# Mutations at the interface of a minibinder and a bacterial transcriptional regulator

The target, a putative bacterial transcriptional regulator, had the sequence: MKSFGDRLREARKAAGLTQEQLGFSLGVTKSSISAWENDRETPSFRLLPMLRVVLKRSLDDLVCGHVPSARLQEASPDYALQARDPHEQALLTRYRNMPARRREAVLELLKPDKG

The starting design, a minibinder of 67 residues, had the sequence: SEAMREFRAMQRVWQEFMVKYERGLLTDEQFERIVRIMLKYVKGGPKSVTEEERRELEELLEEVRRQ

Structure prediction before any mutation:
Amino acid sequence: MKSFGDRLREARKAAGLTQEQLGFSLGVTKSSISAWENDRETPSFRLLPMLRVVLKRSLDDLVCGHVPSARLQEASPDYALQARDPHEQALLTRYRNMPARRREAVLELLKPDKG
Amino acid sequence: SEAMREFRAMQRVWQEFMVKYERGLLTDEQFERIVRIMLKYVKGGPKSVTEEERRELEELLEEVRRQ
């Protein structure tokens, strides 16, 4: 199986970018790109949406190493996070309709006790 | 030099767009347009970006700053 670093390197090369050019695009150093591609570090979560757009790759491809089957791709990542019962669906609907400050308060209330 | 100043100015503008996007203040369409222009700059240098493309970035930046 290819590592995250291997998939990142392949995507970067397919986009025609050097490590320095990709770093410039993301606001990080060439050294950070090298560390990611050699599996010594991972990009911060905030950079993943930018990586998707800059490299023209889905996050399923980059992060999960998706199998090239449309059925498996559709079934796997969203399934675990979907609200399944009516109370969960109501919770998500109410949360999505809250102002941002209230959403933050709800997340704080739901934090595990240890943080 | 003038090229060096433009490079640093572009980096600052790019950083501002990235922050705004992380906060959900840019649509995916707006961000994709910005990325396309930035990639031209990165691959071909400052001269690869047309005056019309620079104007588009400036208009998007003004729109985002009003939000």

The site spanned two stretches of the target. One comprised loop residues Gly16, Leu17 and Gly27 and helical residues Glu20, Gln21, Phe24, Ser25 and Leu26. The other comprised helical residues Arg46, Leu47, Pro49, Met50, Arg52, Val53 and Val54.

All structures were predicted, and every verdict on binding was computed from them rather than measured. Each design was made from, and compared with, the best so far, called the incumbent. Mutations always refer to the binder. The first incumbent was the starting design, which could not be placed reliably on the target.

## The two binder helices

Y21F removed the hydroxyl from Tyr21 in helix 1, which had no assignable contacts. The computed outcome was negative for binding. This design also lacked a reliable placement, so no contact explained the decline.

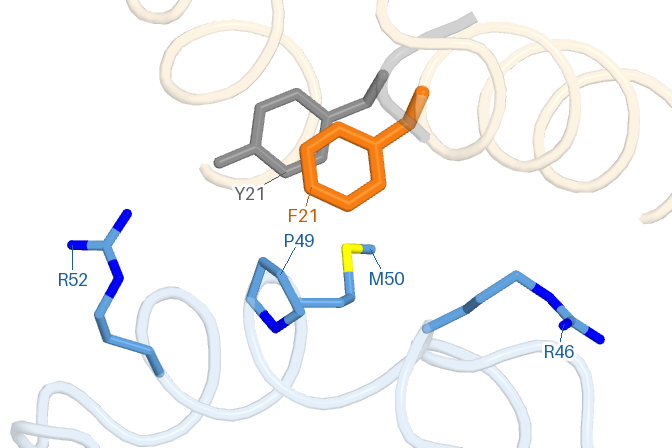
Y21F near target Arg46, Pro49, Met50 and Arg52, with the old side chain gray, the new one orange and target residues blue, as in all close-ups. In every panel, a dashed line is a polar contact in that particular model; the text follows the consensus of the predictions, so the two can differ.

E22Q+V35N put a neutral amide on each helix, replacing residues whose partners were likewise unknown. The pair greatly increased predicted affinity, and this design became the incumbent. Binder Gln22 lay against target Arg46 and Met50 and hydrogen-bonded to the Arg46 backbone, while binder Asn35 hydrogen-bonded to target Ser25. Removing a charge beside methionine and giving serine a polar partner could both have helped, but their contributions were not separated.

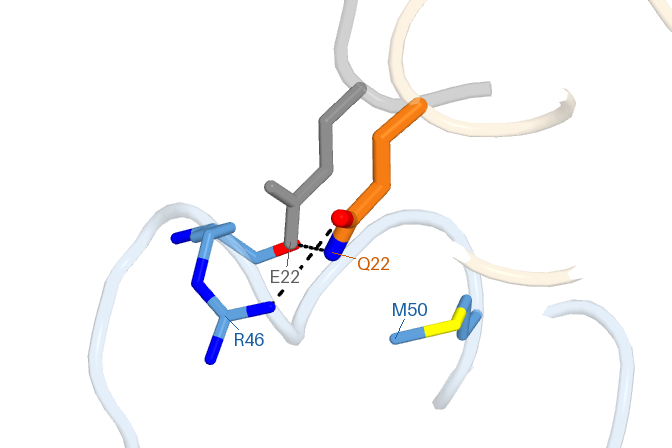
E22Q with target Arg46 and Met50.

## Around target Phe24 and Met50

E32D+M38R altered two helix 2 residues: Glu32, which touched target Val53 and formed a salt bridge with Lys56, and Met38, which rested on target Phe24. The design was predicted to bind far worse. Asp32 kept both contacts. Arg38 still met Phe24 and hydrogen-bonded to its backbone, while binder Trp14 lost its own bond to that backbone. A charge may have been costly beside the aromatic ring, although neither mutation was tested alone.

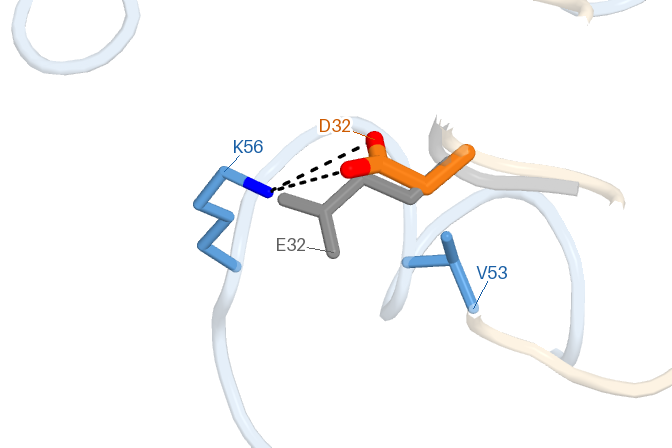
E32D with target Val53 and Lys56.

M18I introduced a branched side chain in helix 1, where methionine had reached target Leu26, Gly27 and Met50. It left predicted binding about as it was, and the incumbent stood. Ile18 retained only Met50, suggesting that the longer reach of methionine added little.

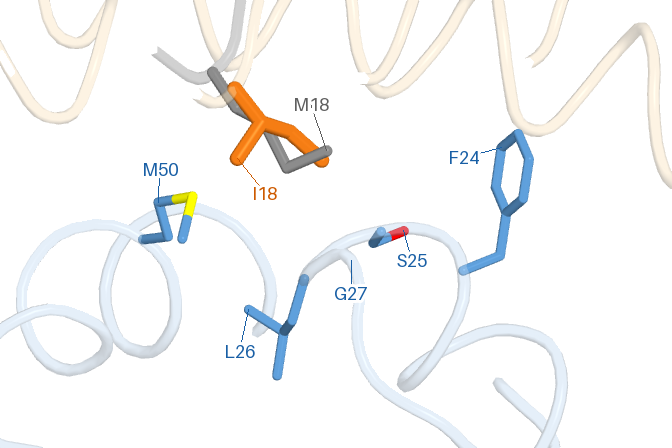
M18I with target Phe24, Ser25, Leu26, Gly27 and Met50.

D28K+F31E+M38Q changed three residues along helix 2. Asp28 had formed a salt bridge with target Arg52 and touched Val53, Phe31 had covered target Met50 and Val53, and Met38 had met Phe24. Following these mutations, the modelled complex was far less stable and had no dependable arrangement. Lysine facing arginine, or polar groups facing nonpolar surface, could each have been responsible.

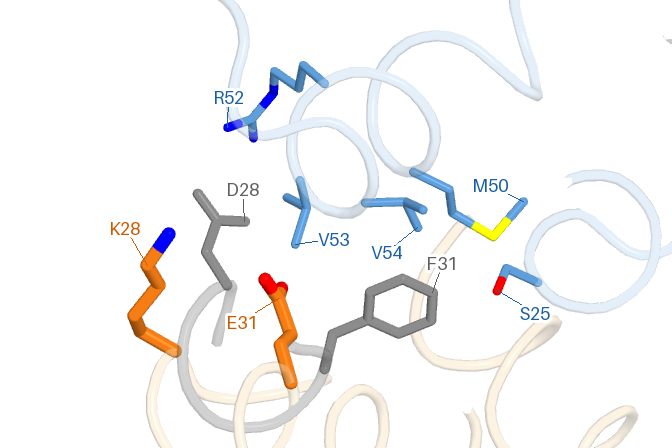
D28K and F31E, laid onto the earlier design's pose, with target Ser25, Met50, Arg52, Val53 and Val54.

## The flanks at target Gln21 and Arg46

Q22E+L39Y restored the acid at the binder position beside target Arg46 and Met50, and enlarged Leu39, which had nestled against target Leu17 and Gln21. The computed result was strongly negative for binding, and the binder's position became uncertain. The restored charge may have undone part of the earlier gain, or tyrosine may have been too bulky.

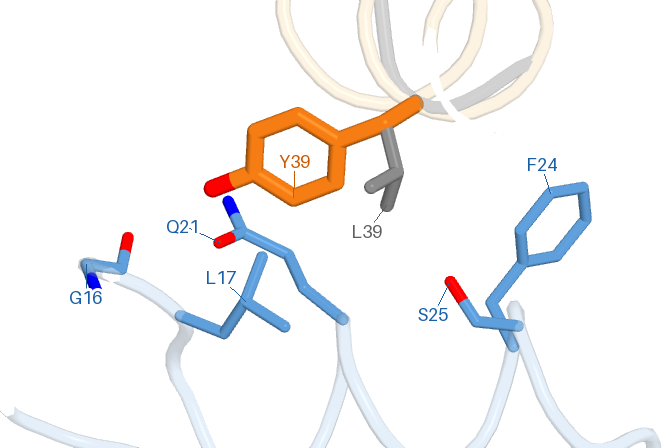
L39Y, laid onto the earlier design's pose, with target Gly16, Leu17, Gln21, Phe24 and Ser25.

K43R exchanged one basic residue for another in helix 2, where lysine had lain along target Gln21. The change did not appreciably alter predicted affinity and was not retained. Arg43 kept that contact and added a hydrogen bond to the backbone of target Gly16. Such a peripheral bond probably offered little over bonding to water.

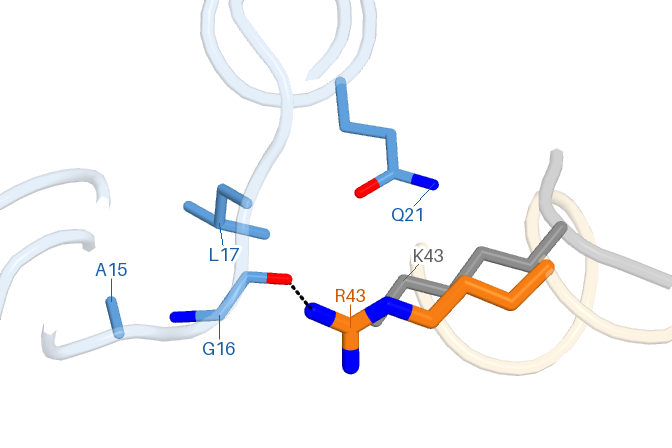
K43R with target Ala15, Gly16, Leu17 and Gln21.

L39I moved the branch point of the binder side chain that touched target Leu17 and Gln21. It made the design bind worse in the prediction. Ile39 reached Leu17 but no longer Gln21. Because the two residues are isomers of similar hydrophobicity, the position appeared to depend on the shape of leucine.

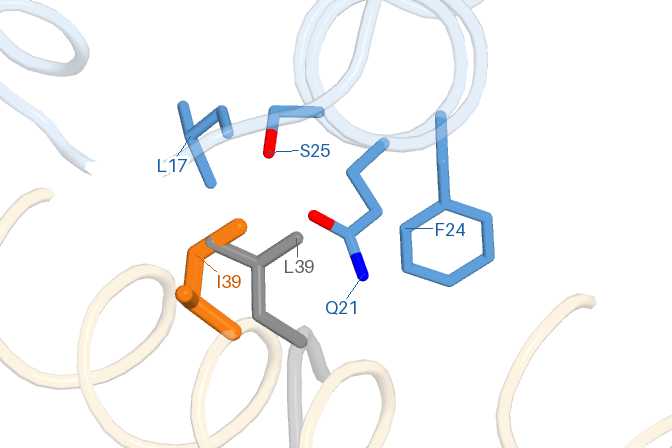
L39I with target Leu17, Gln21, Phe24 and Ser25.

Q22M replaced the binder amide that touched target Met50 and Arg46 and hydrogen-bonded to the latter's backbone. Modelled binding stayed much the same, and glutamine was kept. Met22 contacted only Met50. The hydrogen bond therefore seemed dispensable, at least when another long, uncharged side chain took its place.

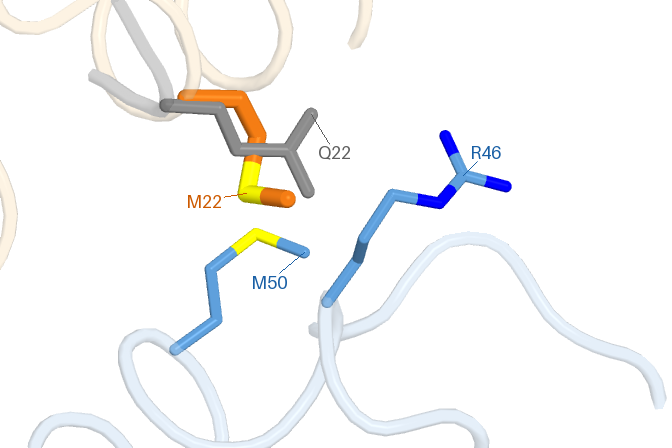
Q22M with target Arg46 and Met50.

## The aromatic residues of helix 1

W14S removed the large ring of binder Trp14, which had leaned on target Phe24 and Ser25 and hydrogen-bonded to the Phe24 backbone. The predicted complex was about equally stable, so the incumbent remained. Ser14 still touched Phe24, and binder Met18 gained contact with Ser25, perhaps compensating. Neither the ring nor its hydrogen bond appeared essential.

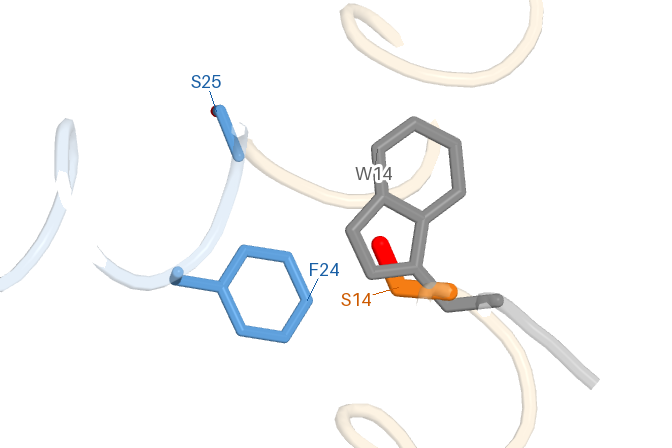
W14S with target Phe24 and Ser25.

Y21E+M38T replaced binder Tyr21, which had lain over target Pro49 and Met50 and hydrogen-bonded to Arg52, together with Met38, the neighbour of target Phe24. The computed outcome was heavily unfavourable for binding, and no trustworthy complex emerged. Glutamate might in principle have paired with Arg52, but both mutations withdrew nonpolar surface, a plausible cost that could not be assigned to either alone.

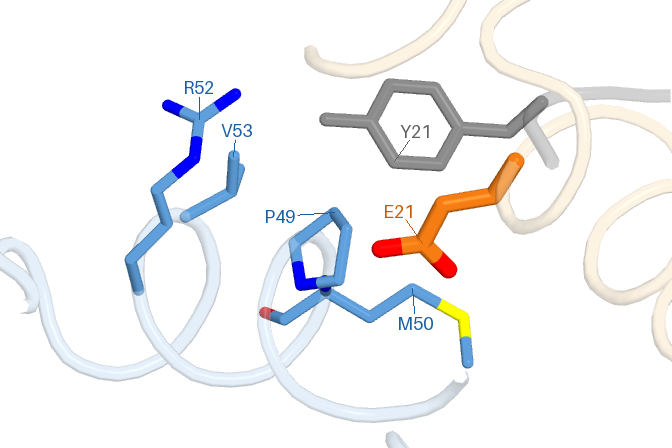
Y21E, laid onto the earlier design's pose, with target Pro49, Met50, Arg52 and Val53.

## Binder position 32 and the surrounding interface

E32A shortened the binder glutamate that had touched target Val53 and paired with Lys56. The mutation increased predicted affinity, and the design became the incumbent. Ala32 only grazed Val53, and the salt bridge was gone. The contacts did not explain the gain, although alanine favours helices and would have spared the cost of partly burying a charge.

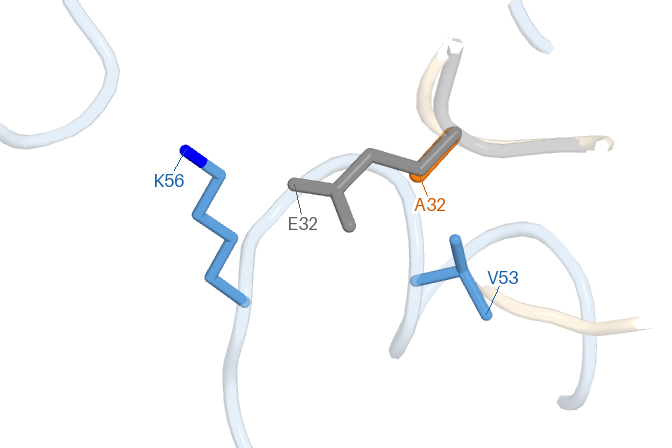
E32A with target Val53 and Lys56.

A32M+L39H lengthened the binder residue that grazed target Val53 and put an imidazole where leucine had met target Leu17 and Gln21. The design was expected to bind far worse and could not be positioned with confidence. A polar ring may have fitted poorly in leucine's place, but crowding by Met32 was also possible.

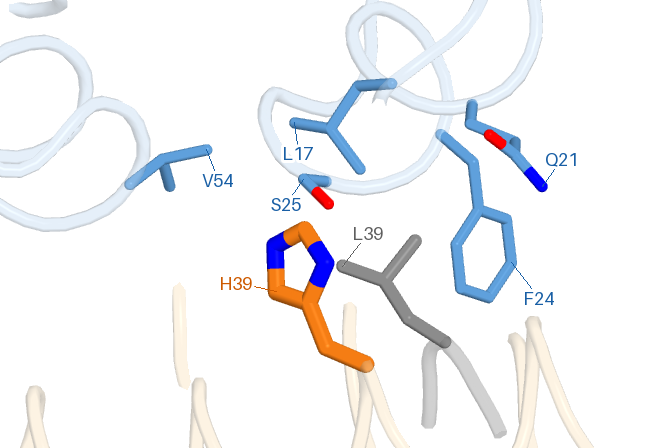
L39H with target Leu17, Gln21, Phe24, Ser25 and Val54.

Y21Q+A32M combined the same enlargement beside target Val53 with replacement of the tyrosine that contacted target Pro49, Met50 and Arg52. It greatly weakened predicted binding, again leaving the placement unresolved. Glutamine could not supply a flat ring to cover proline and methionine, which may have mattered. However, Met32 was common to this design and the previous one, and could have contributed to both losses.

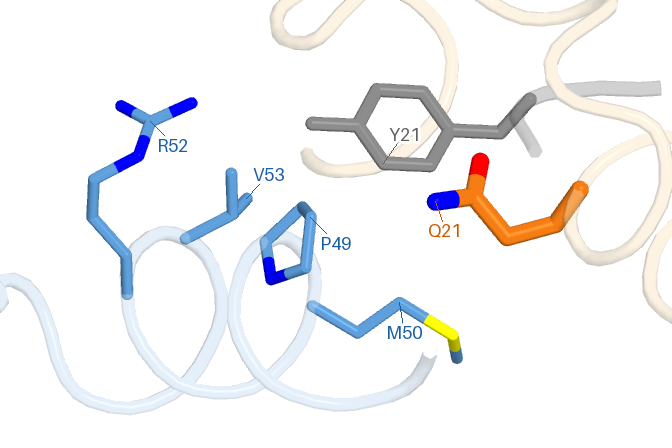
Y21Q with target Pro49, Met50, Arg52 and Val53.

## The target-facing side of helix 1

F7Y+W14M+M18I changed three binder residues. Phe7 had made no consistent contact, Trp14 had touched target Phe24 and Ser25 and bonded to the Phe24 backbone, and Met18 had reached target Leu26, Gly27 and Met50. The modelled complex became far more stable, and all three mutations passed into the new incumbent. Tyr7 now met Phe24, Met14 lay against Phe24 and Ser25, and Ile18 touched Leu26 and Met50.

The hydrogen bond from position 14 disappeared, as did that between binder Tyr21 and target Arg52, so a better nonpolar fit around Phe24 seemed the likelier explanation. M18I alone had been neutral earlier, which pointed to the other mutations or to the combination.

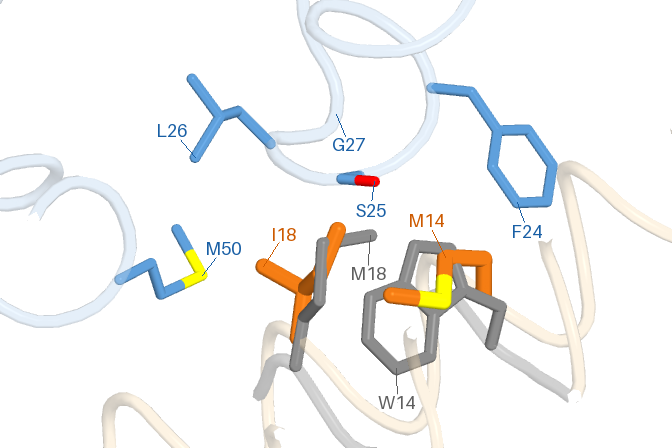
M18I and W14M with target Phe24, Ser25, Leu26, Gly27 and Met50.

Y21F was then tested in this background, where the tyrosine lay on target Pro49 and Met50. The computed outcome was essentially flat for binding, and tyrosine stayed. Phe21 preserved both contacts, suggesting that the ring sufficed here. The same mutation had been unfavourable in the unplaced starting design, so its effect evidently depended on context.

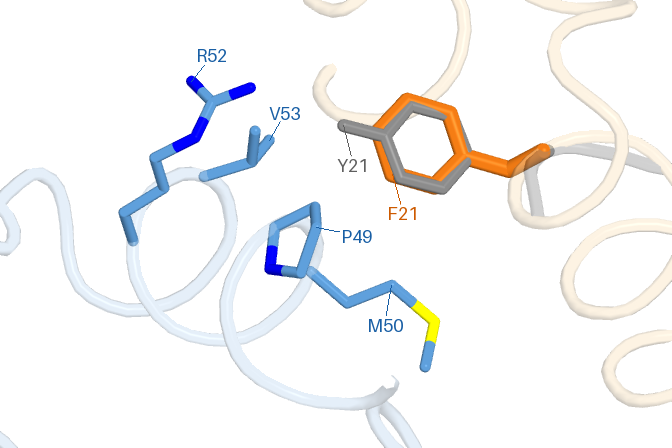
Y21F with target Pro49, Met50, Arg52 and Val53.

## Along helix 2 and beside target Phe24

Y41G removed the side chain of binder Tyr41, which had no persistent partner on the target. Predicted affinity was largely unchanged, and the mutation was not adopted. Gly41 made no steady contact either, consistent with a position outside the interface, although glycine generally destabilises helices.

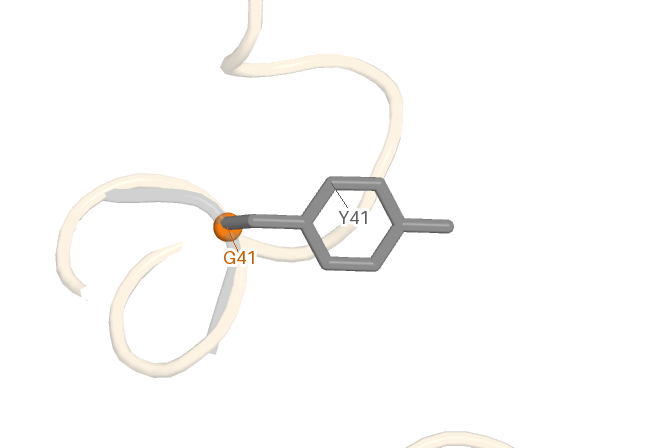
Y41G, with the old binder laid onto the new pose and no target residue close enough to draw.

Y7M+M10T+L39K replaced binder Tyr7 and Met10, both against target Phe24, and Leu39, against target Leu17 and Gln21. The design was predicted to bind far worse, with no credible placement. Thinner coverage of Phe24 and a charge beside Leu17 were both plausible causes, and the triple mutation did not distinguish them.

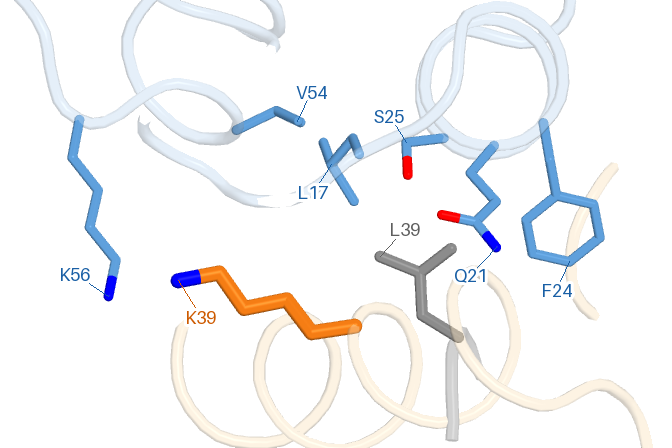
L39K, laid onto the earlier design's pose, with target Leu17, Gln21, Phe24, Ser25, Val54 and Lys56.

I34A trimmed binder Ile34, a helix 2 residue without lasting target contact. It left computed binding roughly as before, and the incumbent was retained. Ala34 also stayed clear of the target, which probably explained the tolerance.

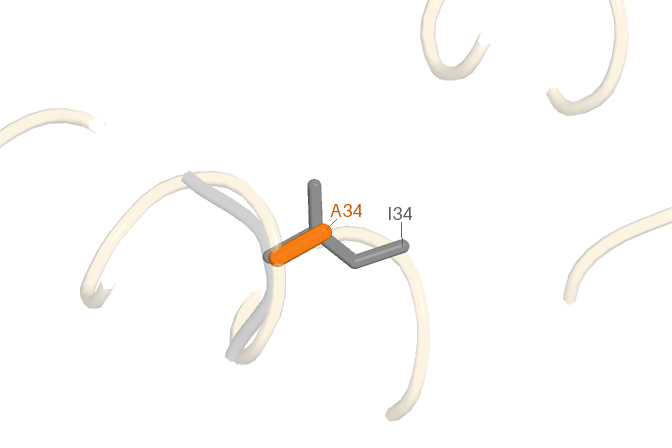
I34A, with no target residue close enough to draw.

## What the target wanted from a binder

The best design carried F7Y+W14M+M18I+E22Q+E32A+V35N. It had a confidently modelled interface and was predicted to bind far better than the start.

Its sequence was: SEAMREYRAMQRVMQEFIVKYQRGLLTDEQFARINRIMLKYVKGGPKSVTEEERRELEELLEEVRRQ

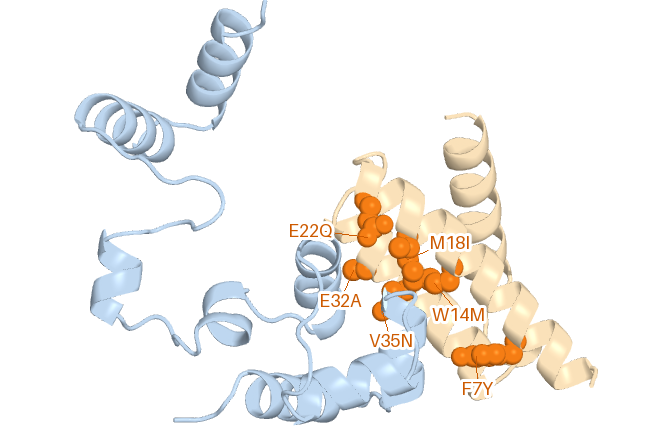
The whole final complex, with the target pale blue, the binder pale orange and side chains that differ from the start as orange spheres.

The predictions favoured largely nonpolar coverage of two target patches. Target Phe24 was surrounded by binder Tyr7, Met10, Gln11, Met14, Met38 and Val42. Target Met50 and its neighbours were covered by binder Ile18, Tyr21, Gln22 and Phe31. Position 21 accepted either tyrosine or phenylalanine in the developed interface, and position 22 either glutamine or methionine.

Around these patches, the preferred binder had leucine at 39 against target Leu17 and Gln21, a small alanine at 32, and a basic residue at 43. It also had Asn35 bonded to target Ser25 and Asp28 paired with target Arg52, though neither was tested alone. Binder positions 34 and 41 tolerated truncation.

The predictions argued against even isoleucine at binder position 39. They also disfavoured designs with charged or polar replacements at 10, 21, 31, 38 or 39, lysine at 28, glutamate at 22 or methionine at 32, although that evidence came from combined mutations. Extra hydrogen bonds and salt bridges brought no consistent benefit, and the predictions instead favoured side chains that fitted the surface around target Phe24, Met50 and Leu17.